The starting design is a 112-residue nanobody modelled against a DUF6083 domain-containing protein from Streptomycetaceae. Every structure and binding effect described here is calculated, and none is measured.

Target: MGSTGVDRHVCEQCGDASHLALRRGRIDLMIVLCEPCWNRYANEIAEAEGATAPPLEEPDQDDTRWIQPPTCRACGLQVRRTRTNYDRWVDLGTVDIRAKDVPRRYRWRLQSIHPGSSTVITGVIAVKVGAIEPTPDEVITPAHRALCPSPDAMREVERELAIDQLPRQREPGEDD

Starting nanobody, numbered sequentially rather than by an antibody scheme: EVQLVESGGGLVQAGGSLRLSCVASGITISGLYMAWYRQPPGNERDWVATIISDLRQYADSVKGRFTVSRDNAKNTLYLQMNSLEPEDTATYYCWDRNNNIWGQGTLVTVSS

Folding the sequences together gives this model.
Amino acid sequence: MGSTGVDRHVCEQCGDASHLALRRGRIDLMIVLCEPCWNRYANEIAEAEGATAPPLEEPDQDDTRWIQPPTCRACGLQVRRTRTNYDRWVDLGTVDIRAKDVPRRYRWRLQSIHPGSSTVITGVIAVKVGAIEPTPDEVITPAHRALCPSPDAMREVERELAIDQLPRQREPGEDD
Amino acid sequence: EVQLVESGGGLVQAGGSLRLSCVASGITISGLYMAWYRQPPGNERDWVATIISDLRQYADSVKGRFTVSRDNAKNTLYLQMNSLEPEDTATYYCWDRNNNIWGQGTLVTVSS
């Protein structure tokens, strides 16, 4: 439980106490890793979930110059570029829709982040819909990829829709 | 059997208007992700417009000129095309994303 200020920890992956290991992740992902092990772990999740490891440049919160919303490079539509609970980035659509209308691969939920005092919401984190199945009418946030009209996105969505419609049979020839 | 059938294409002068229809059978399209695409002669299909529930999205090239809509009672998707330009000449297709069903297309030719 404890507050971690400056506690030194042992990396759960490599076990080398000479490395600086920190608590990593948010929400339902909490693990103690050194920087190299964390980056490998986070990149593996990102690849599996369709998030990216974009530049980690922190937005300039003191700069009020011409702010432009992020857009998809392939189609030009606006996206919600959102941090995941493992500090990677996913481009989400700008509309929330029913889970049943989004292929499973592209289903995300947005969760608010509070500072320790919980008086102010400081941000929003994207969490992939996984073990907790949404109800069909639950409104979720699709990855932009599920809405993107580019030819490559369209082909990918067609494959994912086909996969979602297949019966989940492990062995051929078994019918009930 | 799920089918989508487009109609309403034809020859029109630049600056004119057309309304395309896409009648669905075998499914109810209310609330579904439906889209219009077009294929100019000799080119690949290009996205035109999408309707998802109440959200409507448009390609930059048609924004302000085209309007997608849906009539649930008639189970029909529409594309209202105004201020047509020769570059809008194409075969127009409707698409049901969730079932991955395309219509046969309807040709729109815009003359100068």

The nanobody lies across helices and loops of the target. In CDR1, Tyr33 rests on target Leu147 and hydrogen-bonds to its backbone. In CDR2, Ile52 meets target Ile97 and Leu147, Leu55 meets Val95, and Gln57 meets Leu77. In CDR3, Trp95 touches target Met154, Asn100 touches Glu158, and Arg97 lies against Val157 while bonding to the backbone of Asp101 and Ala146. From the framework, Tyr37 and Trp102 cover target Met154, and Trp47 covers Leu77 and Pro149.

The first design puts arginine in place of the nanobody's Trp95, which leans on target Met154. The mutation is predicted to be beneficial, and this becomes the running best. Arg95 forms a salt bridge with target Glu158, and the pose shifts. The nanobody's Tyr33 leaves Leu147 to bond with the Ala146 backbone and lie against Val157 and Leu161, while its Arg97 releases Ala146. The charge pairing probably helps, though the rearrangement may contribute too.

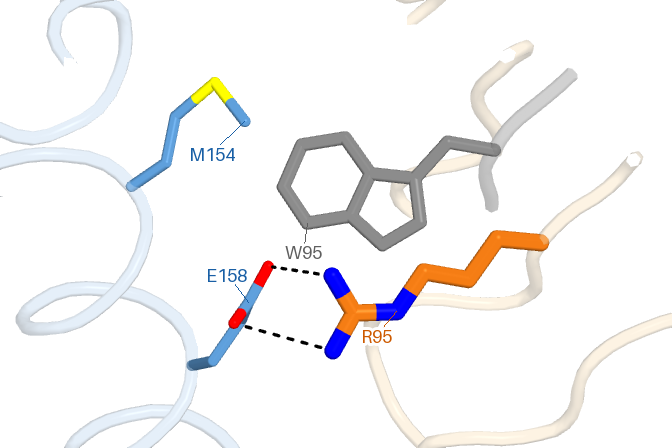
Arginine in place of Trp95 near target Met154 and Glu158, with the old side chain gray, the new one orange and target residues blue. Only one of the repeated predictions is pictured each time, with dashes for its possible hydrogen bonds; the description keeps to bonds found in a majority of the models.

In this pose, the nanobody's Arg97 touches target Met154 and Glu158, bonding to the backbone of the former and forming a salt bridge with the latter. Phenylalanine in its place is predicted to be strongly deleterious. No reliable binding mode emerges, plausibly because a nonpolar ring can make neither bond.

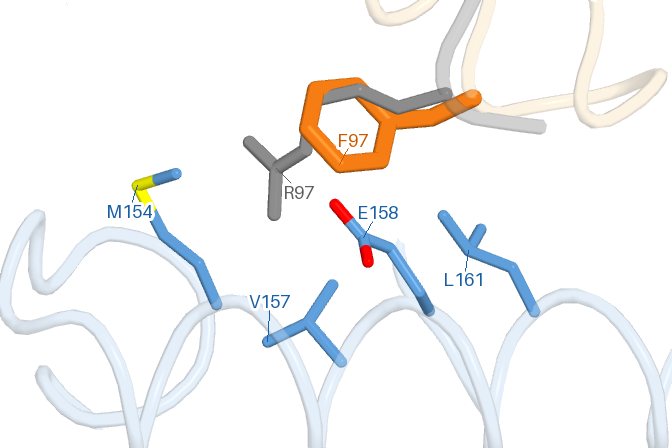
Phenylalanine in place of Arg97, laid onto the earlier pose, with target Met154, Val157, Glu158 and Leu161.

Next comes isoleucine in place of the nanobody's Tyr33, which contacts target Pro103, Val157 and Leu161 and bonds to the Ala146 backbone. This is predicted to destabilize the complex severely. The pose becomes uncertain, perhaps because a short, branched side chain lacks both the ring's reach and its hydroxyl.

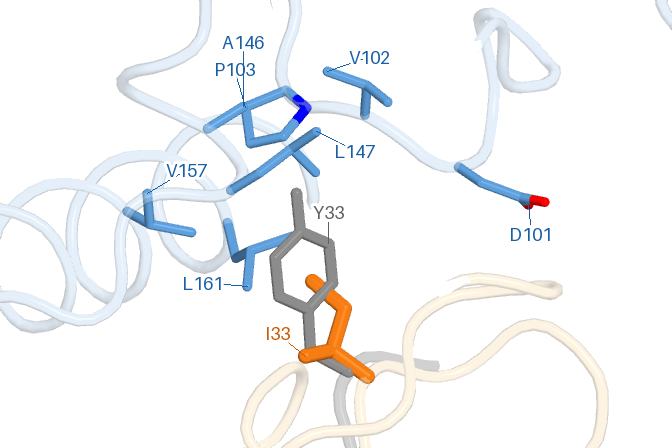
Isoleucine in place of Tyr33, laid onto the earlier pose, with target Pro103, Ala146, Val157 and Leu161.

Methionine in place of the same Tyr33 offers that patch a longer, more flexible side chain. It is predicted to be highly damaging. With no dependable placement for the nanobody, reach and hydrophobicity alone appear insufficient.

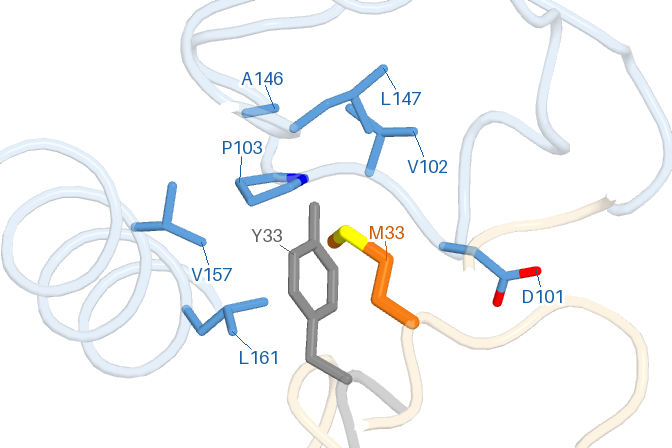
Methionine in place of Tyr33, with target Pro103, Ala146, Val157 and Leu161.

The nanobody's Gln57 now hydrogen-bonds to the backbone of target Leu147. Tryptophan in its place is predicted to be strongly deleterious. The complex has no well-defined arrangement, and the bulky indole may be hard to fit here.

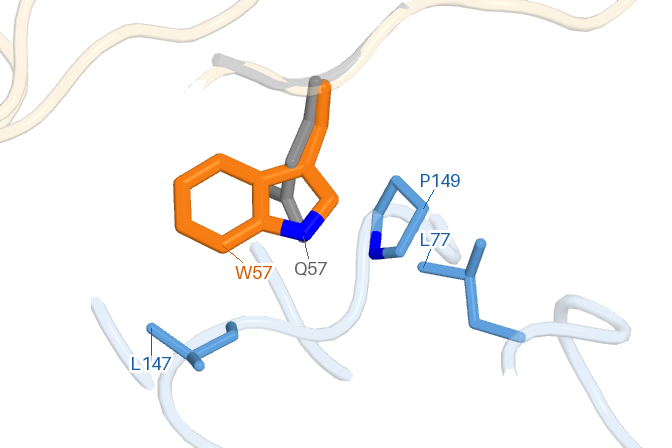
Tryptophan in place of Gln57, laid onto the earlier pose, with target Leu77, Leu147 and Pro149.

Another design has tyrosine in place of the nanobody's Arg97, the partner of target Met154 and Glu158. It is predicted to destabilize the complex greatly. The pose is unresolved, which suggests that a hydroxyl on a ring cannot substitute for a positive charge beside the glutamate.

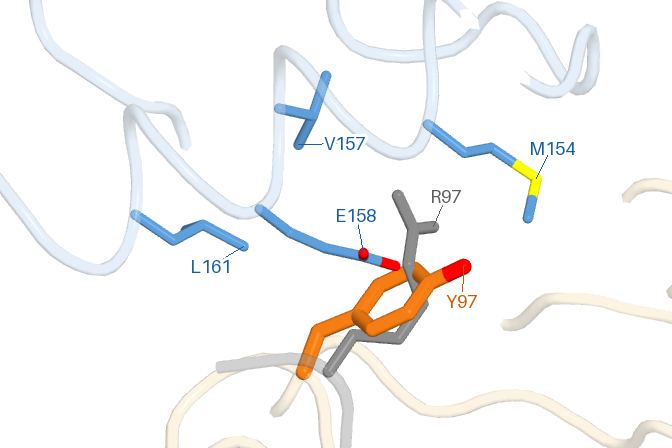
Tyrosine in place of Arg97, laid onto the earlier pose, with target Met154, Val157, Glu158 and Leu161.

In CDR2, proline goes in place of Leu55, which sits against target Val95 and Leu147. The mutation is predicted to be very damaging, leaving no trustworthy pose. Proline offers less hydrophobic reach and restricts the backbone, so it may distort the loop.

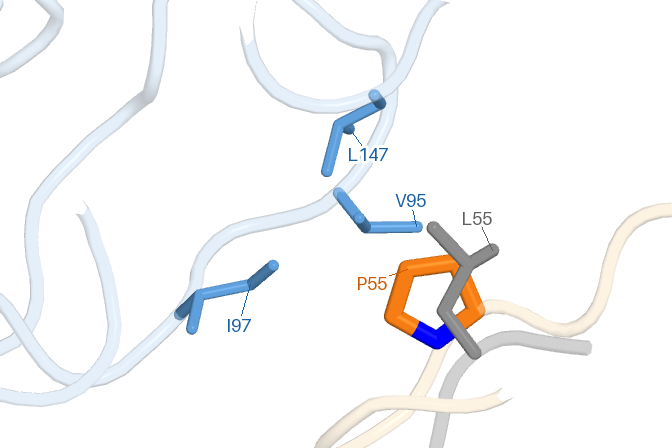
Proline in place of Leu55, laid onto the earlier pose, with target Val95, Ile97 and Leu147.

Gly31 in CDR1 only grazes target Asp101. Serine in its place is predicted to be strongly deleterious. The nanobody finds no convincing position, a result that so light a contact does not explain.

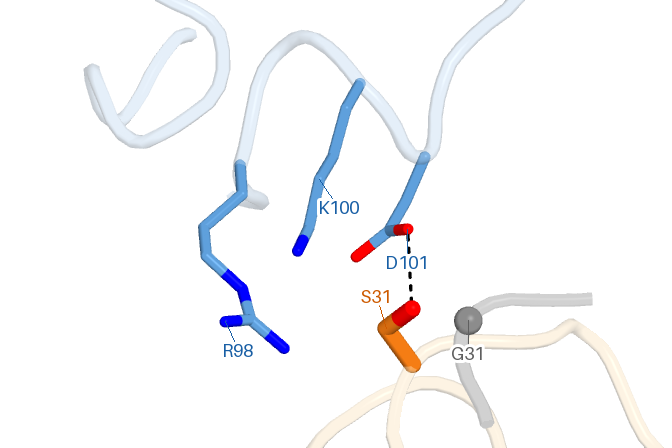
Serine in place of Gly31, with target Arg98, Lys100 and Asp101.

Leucine in place of the nanobody's Tyr33 presents another aliphatic shape to target Pro103, Ala146, Val157 and Leu161. This is predicted to destabilize the complex sharply. Again no reliable pose forms, consistent with a need for tyrosine's flat ring, its hydroxyl or both.

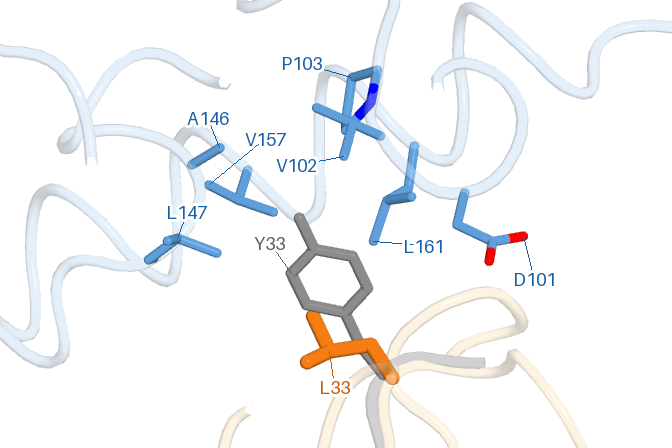
Leucine in place of Tyr33, laid onto the earlier pose, with target Pro103, Ala146, Val157 and Leu161.

The next mutation is aspartate in place of Asn99, a CDR3 residue that brushes target Gln165. It is predicted to be highly damaging. Asp99 keeps no lasting target contact, and the pose shifts. The nanobody's Tyr33 loses Ala146, Val157 and Leu161, its Arg97 returns to Ala146 and Val157, and Ile52 meets target Ile97. A negative charge may be unwelcome near the helix bearing Glu158, or may distract the nanobody's own arginines.

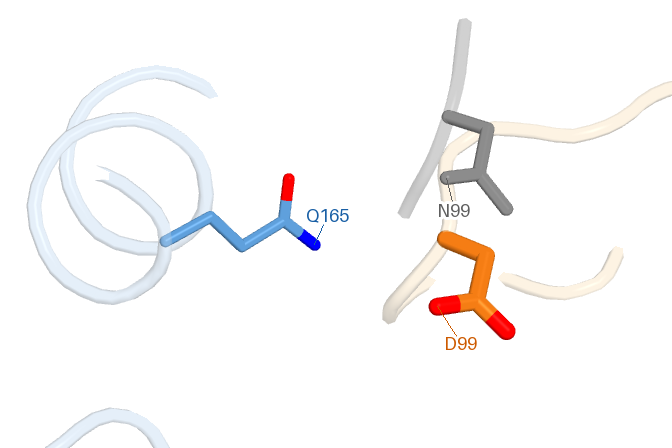
Aspartate in place of Asn99, with target Gln165.

Lysine in place of the nanobody's Tyr33 brings a long hydrogen-bond donor to target Ala146 and the neighboring Pro103, Val157 and Leu161. It is predicted to be severely deleterious. The binding mode is unclear; lysine lacks the ring, like the other replacements, and probably also pays for putting a charge among nonpolar residues.

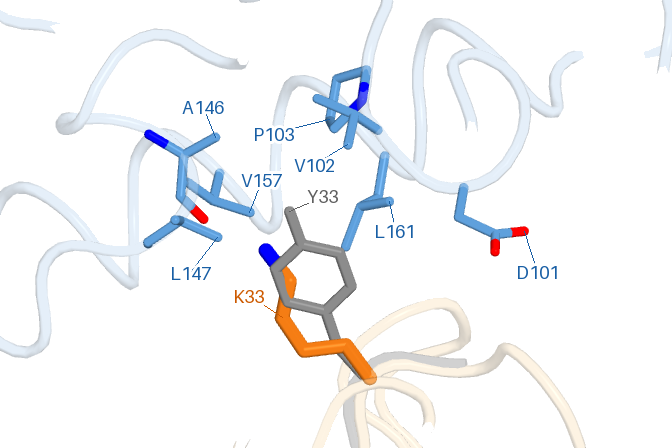
Lysine in place of Tyr33, laid onto the earlier pose, with target Pro103, Ala146, Val157 and Leu161.

The nanobody's Asn98 rests against target Leu161. Methionine in its place is predicted to destabilize the complex greatly, and no firm pose results. That contact does not account for the loss, since methionine should suit leucine, but asparagine may help shape CDR3.

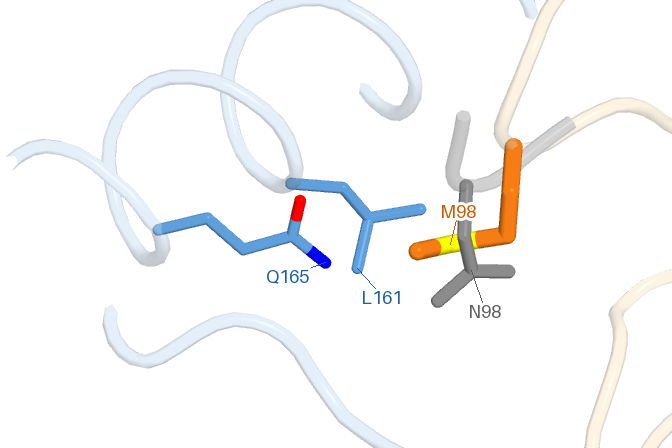
Methionine in place of Asn98, with target Leu161 and Gln165.

Back in CDR2, tyrosine goes in place of Leu55, against target Val95 and Leu147. This is predicted to be advantageous, and the design, which retains Arg95, becomes the running best. Tyr55 touches the same residues. Its broad ring may cover them more fully than leucine or proline can.

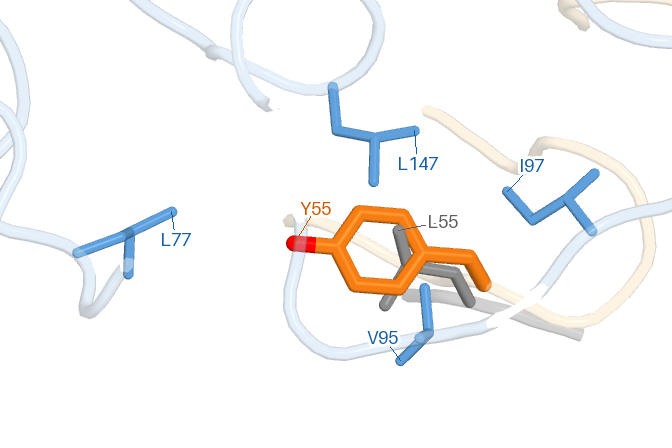
Tyrosine in place of Leu55, with target Leu77, Val95, Ile97 and Leu147.

Nearby, the nanobody's Ser53 lightly contacts target Ile97 and Asp101. Tyrosine in its place is predicted to be strongly damaging. The model settles on no clear pose, possibly because there is too little room for a ring.

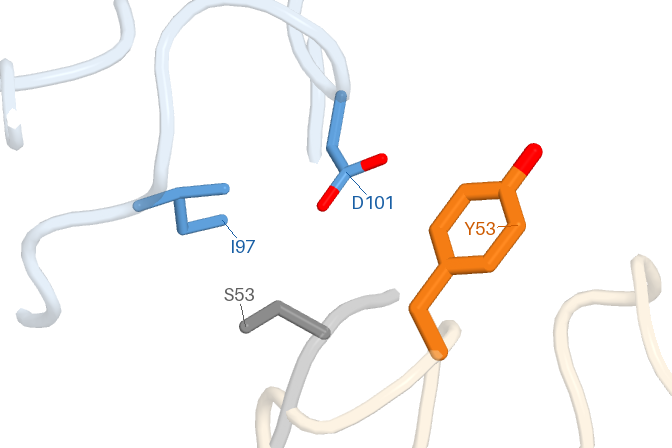
Tyrosine in place of Ser53, with target Ile97 and Asp101.

Another design carries arginine in place of the nanobody's Gly31, which now skims target Arg98 and Asp101. It is predicted to be neutral, so the running best stands. Arg31 touches both, forms a salt bridge with Asp101 and bonds to the backbone of target Pro136, while the nanobody's Tyr33 gains target Val102. These gains may be offset by the like charge of target Arg98 and the loss of Gln57's bond to target Leu147. Since arginine fits, size alone cannot explain the serine result.

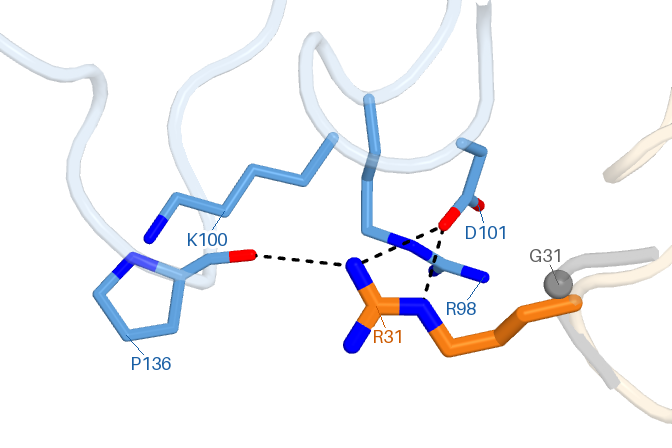
Arginine in place of Gly31, with target Arg98, Lys100, Asp101 and Pro136.

Isoleucine in place of the nanobody's Gln57 removes the amide that bonds to the target's Leu147 backbone. The mutation is predicted to be tolerated, with no clear gain, and is not kept. Ile57 nestles against target Leu147 and Pro149, apparently trading the hydrogen bond for comparable nonpolar contact without tryptophan's bulk.

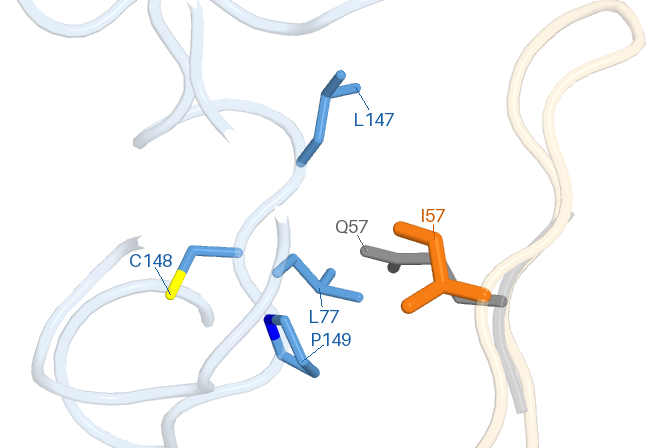
Isoleucine in place of Gln57, with target Leu77, Leu147, Cys148 and Pro149.

The best design overall has arginine in place of Trp95 and tyrosine in place of Leu55. It is predicted to bind far better than the start, with a confidently modelled interface.

Final nanobody: EVQLVESGGGLVQAGGSLRLSCVASGITISGLYMAWYRQPPGNERDWVATIISDYRQYADSVKGRFTVSRDNAKNTLYLQMNSLEPEDTATYYCRDRNNNIWGQGTLVTVSS

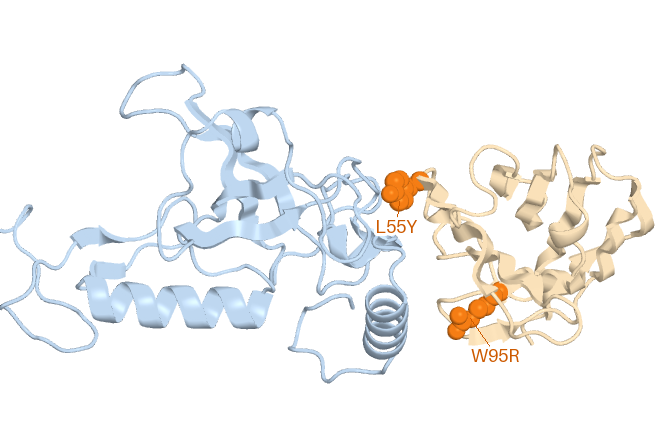
The final complex, with the target pale blue, the nanobody pale orange and the changed side chains as orange spheres.

The predictions favor a binder that meets target Glu158 with positive charge, from Arg95 and Arg97, and covers nonpolar surface with aromatic rings. These are Tyr33 on target Pro103, Val157 and Leu161, with its bond to Ala146; Tyr55 on target Val95 and Leu147; and Trp47 on target Pro149 and Met154. Binder position 57 accepts a medium-sized side chain, either glutamine or isoleucine, and the binder's Asn98 and Asn99, which bond to target Gln165 in the final model, are best retained. On the binder, the predictions argue against aliphatic residues or lysine at 33, aromatics at 97, proline at 55, large rings at 53 or 57, methionine at 98, aspartate at 99 and serine at 31.